# Redesigning a minibinder against an Actinomycetes HAD family phosphatase

Our target was a HAD family phosphatase from Actinomycetes.

Target sequence: MSQAGSTAGTWVPTIDEGVEALILDFDGTLADTRRGHEESLRAALDPYGVDLDPSWYARHIGLSIHDLLAKLPGGQALPRDEIVQRSRAHLLAAVHTITPVPCVVELLRQARRAGLPCAVASGASRLLVNPGLHALGLRDAFVAVVTREDVTHGKPNPELFLTAARHLGVSPGRCLAVDDAPDGIASARAAGTRVITVIDGHLATAHEEAMTARRRRLRGA

Starting binder: MAGMSKEEFKKALLEEKEDEIEKAKREGGDIEYTVKEFRLFLKVLAKYLPREKYEDVFKELLEE

Computed backbone of the complex, before any changes:
């Protein structure tokens, strides 16, 4: 029988004994929502005859939808606020199509087996996050779900992660935070949590983080 | 929707509306415009969801 696992090259860390809680971002971390966000924007643009090039979208995925539309070729002529609301509605209606990120779900499973309380800390609205958690069958795994509505300041401000740690009753330094976006990583570090990153659907080792940072410097130079 | 009862879903929509209005107040934004934008979101969302199941929710949320 083959010893090759389905996750060859993907590593899920053993949760260190000093970790007493797990705090997860949602979009791009617990849930793969990229396709949903892209298809929802494409659907919102379709009535205006504007094509959303997949490569262009991928290069701009870090922007808010408002900023992305402002940069879209021909975007100045579009009713951007209307497109945003249409995209938002489509995304919520299609929330059942999101998929879990397997390595993050395995980490969550590991934390729960160890008896650790778990929370979500997301810059997204609870209007998306709660139905998304239900669609993934994961809502009951979390003691707290902290979203945009629960804080004054979004990522990279530490408030979301600090709020989650407070709800869990665990000091930030004993929480393990997981996020995939630079602003979320900065937020978690500013809160004083331990941090693991998600890169292309995989939990990042120290080596993989170094290689990613090196690639970014070479491109940006 | 997505494992939420109709009552839970309606509550979530009302909470989002309230939060968007409160954010607009904090940031000095146009409250009337914010309400108009949220109504558009609801109208579009209602078109994407099973009408038989959710028509009463959206009728209530969009009526006075």
């Amino acid at each position: 029988m083959s010893q090759a696992g389905s996750t060859a090259g993907t590593w899920v860390p053993t949760i260190d004994e000093g970790v007493e809680a797990l705090i997860l971002d949602f979009d791009g971390t617990l849930a793969d929502t990229r396709r949903g966000h892209e298809e929802s924007l494409r659907a919102a643009l379709d009535p205006y005859g504007v094509d959303l090039d997949p490569s262009w979208y991928a290069r701009h995925i870090g922007l808010s939808i408002h900023d992305l539309l402002a940069k879209l070729p021909g975007g100045q002529a579009l009713p951007r606020d209307e497109i945003v609301q249409r995209s938002r509605a489509h995304l919520l209606a299609a929330v059942h199509t999101i998929t879990p990120v397997p390595c993050v779900v395995e980490l969550l499973r590991q934390a729960r087996r160890a008896g650790l309380p778990c929370a979500v800390a997301s810059g997204a609205s609870r209007l998306l996050v709660n139905p998304g958690l239900h669609a993934l069958g994961l809502r009951d795994a979390f003691v707290a779900v902290v979203t945009r509505e629960d804080v004054t300041h979004g990522k990279p401000n530490p408030e979301l992660f600090l709020t989650a740690a407070r709800h869990l009753g665990v000091s930030p330094g004993r929480c393990l935070a997981v996020d995939d976006a630079p602003d979320g990583i900065a937020s978690a570090r500013a809160a004083g949590t331990r941090v693991i990153t998600v890169i292309d659907g995989h939990l990042a080792t120290a080596h993989e983080e170094a290689m990613t940072a090196r690639r970014r410097r070479l491109r940006g130079a | 929707m997505a494992g939420m009862s109709k009552e839970e879903f309606k509550k979530a929509l009302l909470e989002e509306k309230e939060d968007e209005i409160e954010k607009a107040k904090r940031e000095g934004g146009d409250i009337e415009y914010t309400v108009k934008e949220f109504r558009l979101f609801l109208k579009v969302l209602a078109k994407y969801l099973p009408r038989e199941k959710y028509e009463d929710v959206f009728k209530e949320l969009l009526e006075e």

Every structure here was computed rather than measured, and every binding outcome is a prediction drawn from a modelled interface.

## Mutant 1

The thing to know about the binder changes E16→F + F41→Y + V44→I is that they greatly weakened the predicted interaction. In the starting design, our baseline, E16 formed salt bridges with target R88 and R148, while F41 and V44 met the target helix around A89. Phenylalanine could not make those bridges, but the mutant had no reliable placement, so we could not single out a cause.

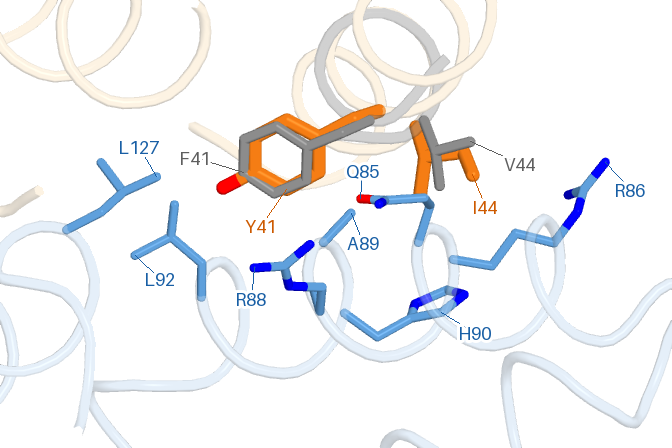
F41→Y + V44→I near target Q85, R88 and A89, with old side chains gray, new ones orange and target residues blue. Here and below, any dashes link polar atoms that lie close in one sampled model; the text goes by what most predictions agree on, which may be fewer bonds.

## Mutant 2

Carrying L13→M + V44→Q + L45→R, the binder was predicted to bind far worse than the baseline. L13 had rested against target L127, V44 against R86 and A89, and L45 against A89, L92 and A93. No trustworthy complex emerged, perhaps because polar side chains suited this largely nonpolar surface poorly.

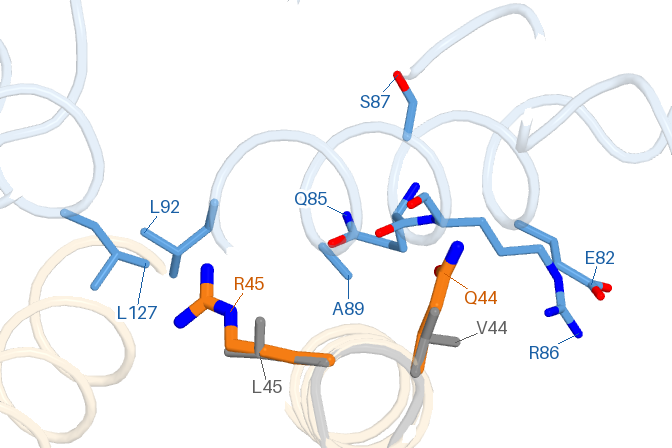
V44→Q + L45→R, laid onto the earlier design's pose, near target R86, A89 and L92.

## Mutant 3

Predicted binding with E15→Y + E20→Q + V44→M worsened sharply. The binder lost the salt bridges from E15 to target R126 and from E20 to target R88, and M44 kept target R86 but left A89. Other contacts vanished too, including binder E16's hydrogen bond to target S125, so the damage may have had several sources.

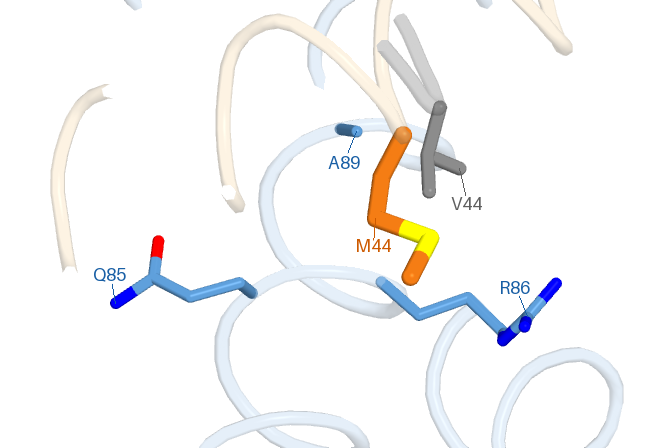
V44→M beside target Q85, R86 and A89.

## Mutant 4

With E16→Q, the binder was predicted to grip the target better. The glutamate had paired with target R88 and R148, but it also sat near the negative E149. Glutamine gave up the salt bridges, kept its contacts with target S125 and L127, and added hydrogen bonds to E149 and the L127 backbone.

Turning a repulsion into a hydrogen bond probably outweighed the losses, which included binder E15's bridge to target R126. This became our baseline.

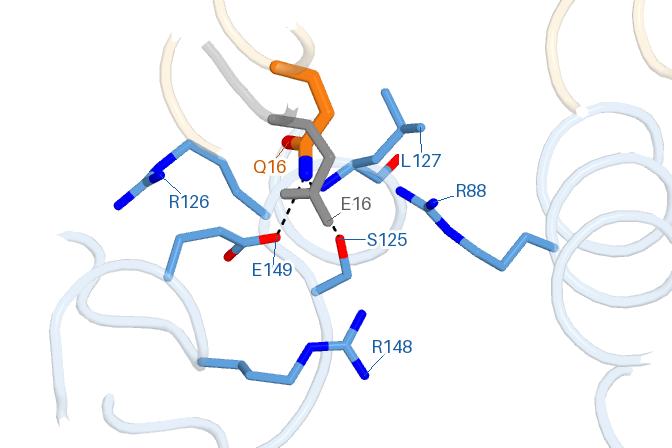
E16→Q among target R88, S125, L127, R148 and E149.

## Mutant 5

The modelled interaction between the target and the M1→L mutant was essentially unaffected. This loop residue stayed against target L92 and traded A93 for V95, apparently an even exchange of nonpolar contacts. The baseline kept its methionine.

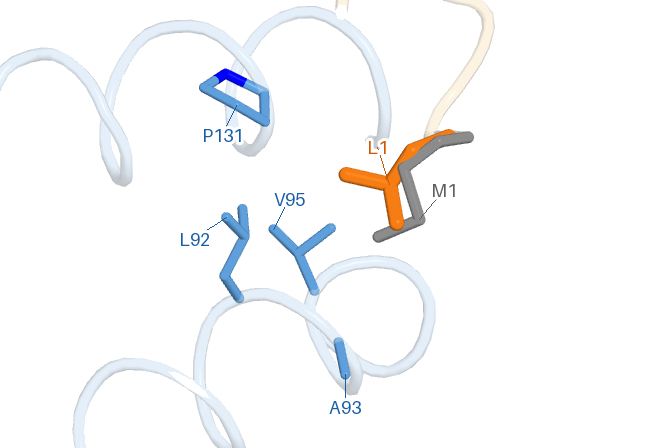
M1→L near target L92, A93 and V95.

## Mutant 6

What matters about A2→L + L40→Q + L49→M is that they severely weakened the computed interaction. Binder A2 had touched target P131, L40 had lain along target E82 and Q85, and L49 had met target A93. With no dependable bound structure, the contacts could not tell us which change hurt.

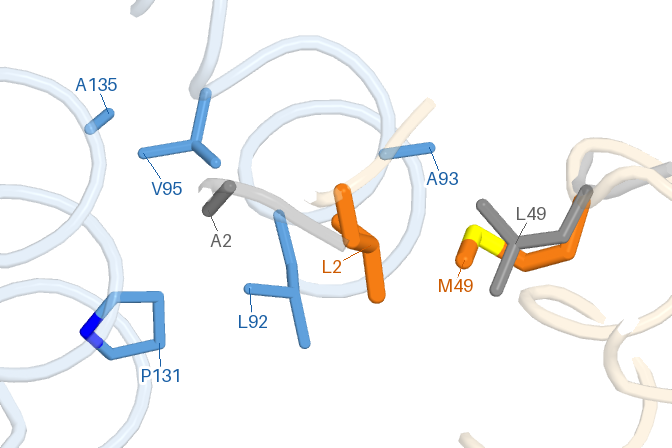
A2→L + L49→M, overlaid on the earlier design's pose, near target A93, P131 and A135.

## Mutant 7

Carrying Y33→K, the binder was expected to bind better than the baseline. On the binder's second helix, a tyrosine hydrogen bond to target D81 became a lysine salt bridge. Binder E37 also lay near D81, so a positive charge plausibly suited this acidic neighbourhood.

Binder Q16 lost its hydrogen bond to the target L127 backbone, and binder D19 no longer leaned on target E149. Even so, K33 joined Q16 in the baseline.

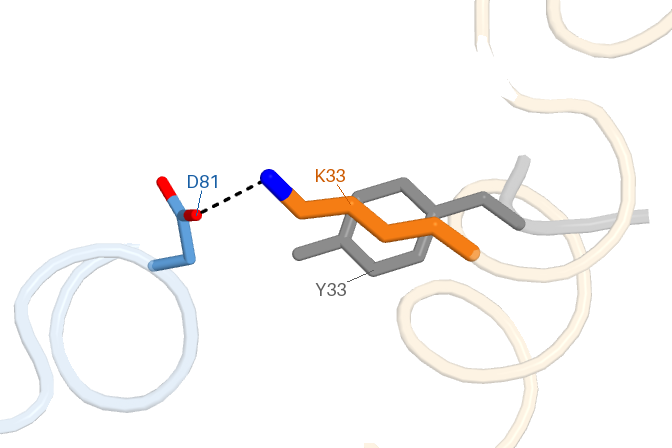
Y33→K beside target D81.

## Mutant 8

Predicted binding with M1→L + D19→W + Y48→L improved. On the binder's first helix, W19 gave up aspartate's salt bridge to target R126, instead lying against target E149 and hydrogen bonding to its backbone. L48 kept tyrosine's contacts with target H90 and A93 and added A89, while L1 again reached target V95.

M1→L alone had made little difference earlier, which pointed toward position 19 or 48, though neither was isolated. All three changes entered the baseline.

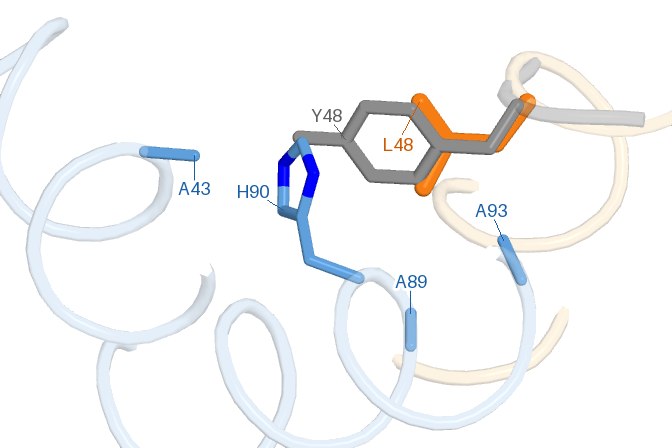
Y48→L near target A89, H90 and A93.

## Mutant 9

With F41→Q, the binder's predicted grip was far worse. From the second helix, phenylalanine had spanned target Q85, R88, A89, L92 and L127. Glutamine retained only A89, and binder Q16 also lost its hydrogen bond to target E149. This single change suggested that the ring was a central hydrophobic anchor, which a smaller, polar side chain could not replace.

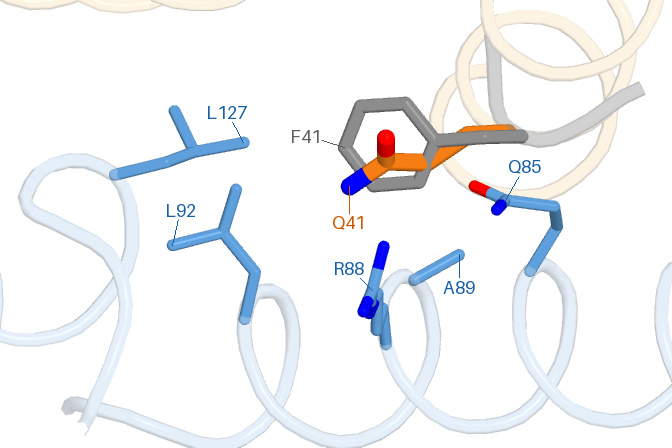
F41→Q among target Q85, R88, A89, L92 and L127.

## Mutant 10

The computed interaction between the target and the E37→R + F41→W + L45→Q mutant suffered badly. Arginine removed a like-charge pairing with target D81, but tryptophan may have crowded the anchor site, and glutamine put a polar group where leucine had covered target A89, L92 and A93. These remained guesses, since the binder could not be placed with confidence.

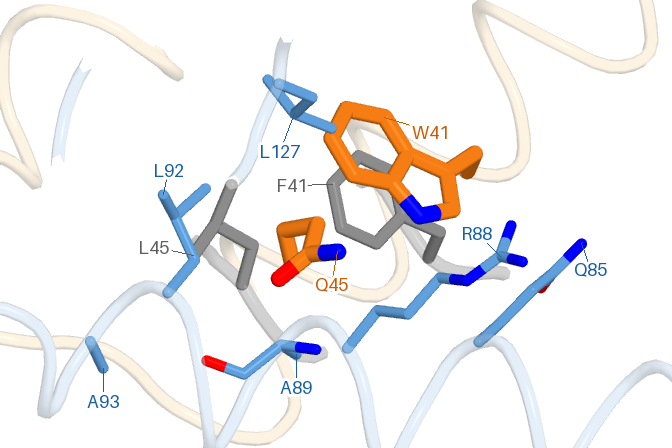
F41→W + L45→Q near target R88, A89, L92 and A93.

## Mutant 11

The thing to know about A2→V is that it left the predicted interaction much as it was. Valine kept target P131 and A135 and added H96 and H134, while binder L1 picked up target P131. Extra contact from this loop apparently counted for little, and alanine stayed.

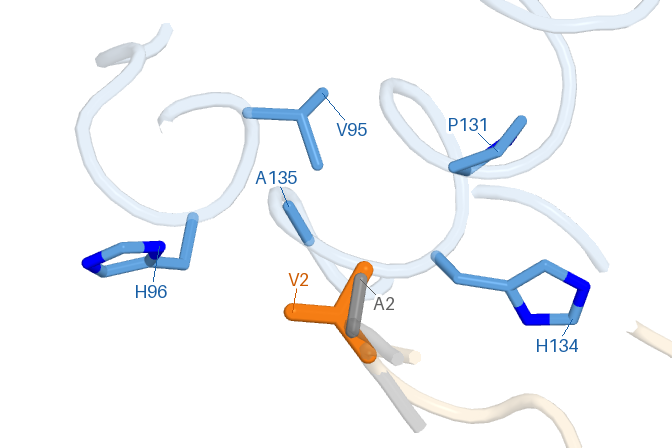
A2→V near target H96, P131, H134 and A135.

## Mutant 12

Carrying A2→E + F38→Y + L48→F, the binder was predicted to bind worse than the baseline. E2 lost alanine's close fit with target P131 and A135, F48 lost target A89, and position 38 only grazed target R88 with either ring. The lost nonpolar contacts were a likely cause, though we could not separate their effects.

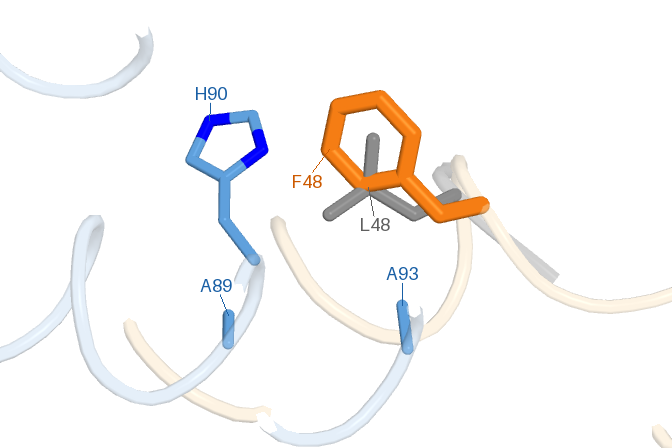
L48→F beside target A89, H90 and A93.

## Mutant 13

Modelled binding with L45→G worsened. Leucine had covered target A89, L92 and A93, whereas glycine scarcely reached A89, and a new contact between binder L1 and target P131 did not make up the difference. Removing the side chain probably left a gap, and glycine may also have loosened the helix.

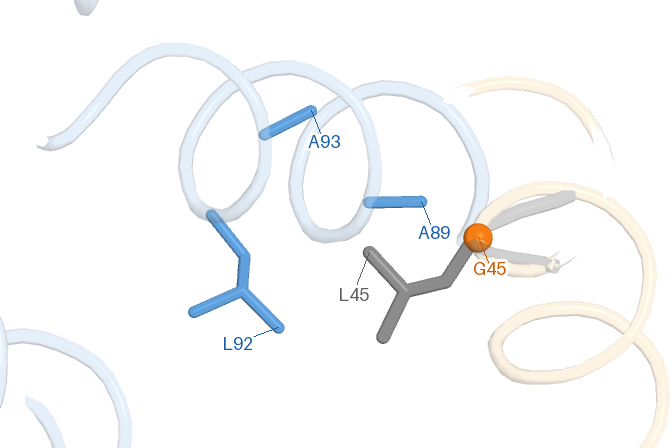
L45→G opposite target A89, L92 and A93.

## Mutant 14

With L13→I + E37→Q + L45→K, the binder was expected to grip the target far worse. No convincing pose remained to compare with L13's contact at target L127 or E37's at target D81 and Q85. Lysine facing the nonpolar patch around target L92 was a reasonable suspect: every mutant with a polar or charged residue at 45 fared very poorly, although each carried other changes too.

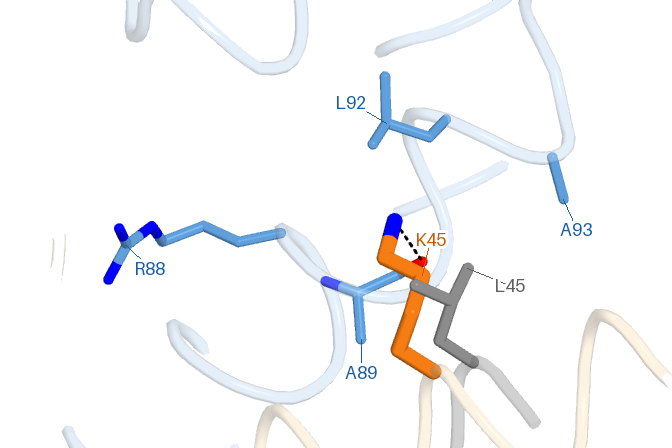
L45→K near target R88, A89, L92 and A93.

## Mutant 15

The predicted interaction between the target and the A12→Q mutant was largely unchanged. On the first helix, alanine had only brushed target L127, and glutamine reached out to hydrogen bond with target N130. That bond may have merely replaced one to water. The change was not kept.

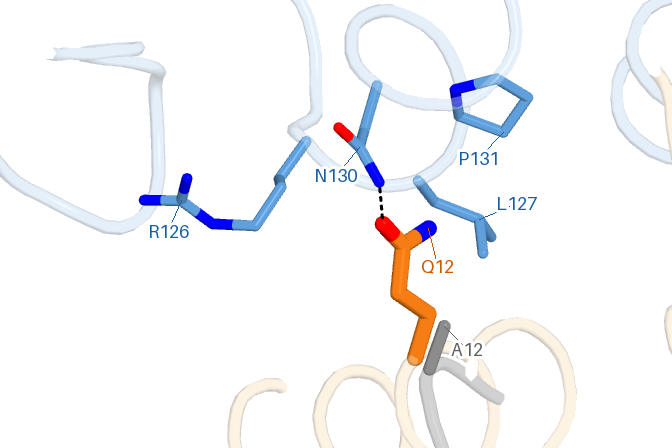
A12→Q near target L127 and N130.

## Mutant 16

The point about F38→L is that it left the computed interaction about the same. Both side chains merely skimmed target R88, which suggested a position at the margin of the interface. The baseline kept phenylalanine.

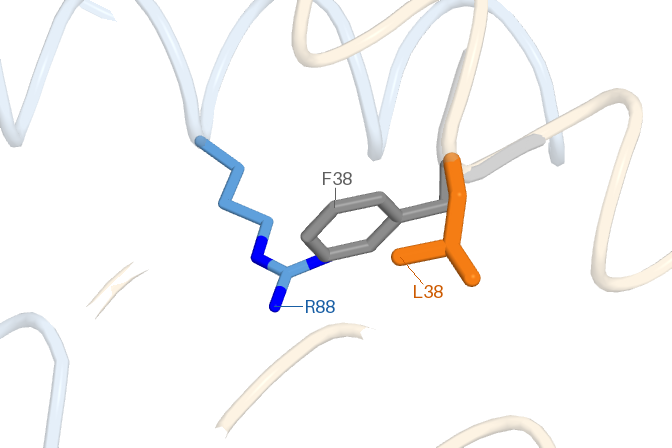
F38→L beside target R88.

## What the target wanted from a binder

The best design was mutant 8, carrying M1→L + E16→Q + D19→W + Y33→K + Y48→L. It was predicted to bind far better than the start, with a confidently modelled interface.

Final binder: LAGMSKEEFKKALLEQKEWEIEKAKREGGDIEKTVKEFRLFLKVLAKLLPREKYEDVFKELLEE

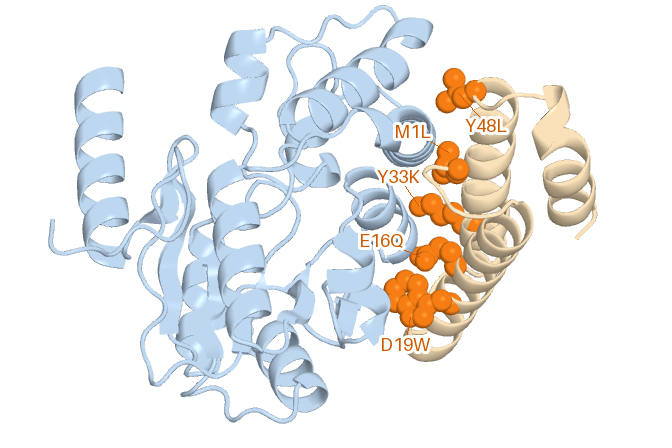
The whole final complex, with the target pale blue, the binder pale orange and side chains that differ from the start as orange spheres.

So what should we take away? The predictions favored a hydrophobic face against the target helix running through Q85, A89, L92 and A93. Binder F41 and L45 had the clearest support, with an aromatic ring at one and a substantial aliphatic side chain at the other. Binder F9, L13, L40, V44, L48 and L49 completed that surface, though none was tested alone.

Around this core, the predictions favored matching the target's acidic residues: neutral, hydrogen-bonding Q16 near target E149, and positive K33 opposite target D81. The best design also kept binder E20 paired with target R88 and R148, and set W19 against target E149, although their individual worth was unresolved. Binder positions 1, 2, 12 and 38 tolerated the single changes tried, and new contacts there brought no clear predicted gain.

Above all, the predictions favored leaving the core intact, avoiding a smaller, polar residue at 41, glycine at 45 and, less certainly, any polar or charged side chain at 45.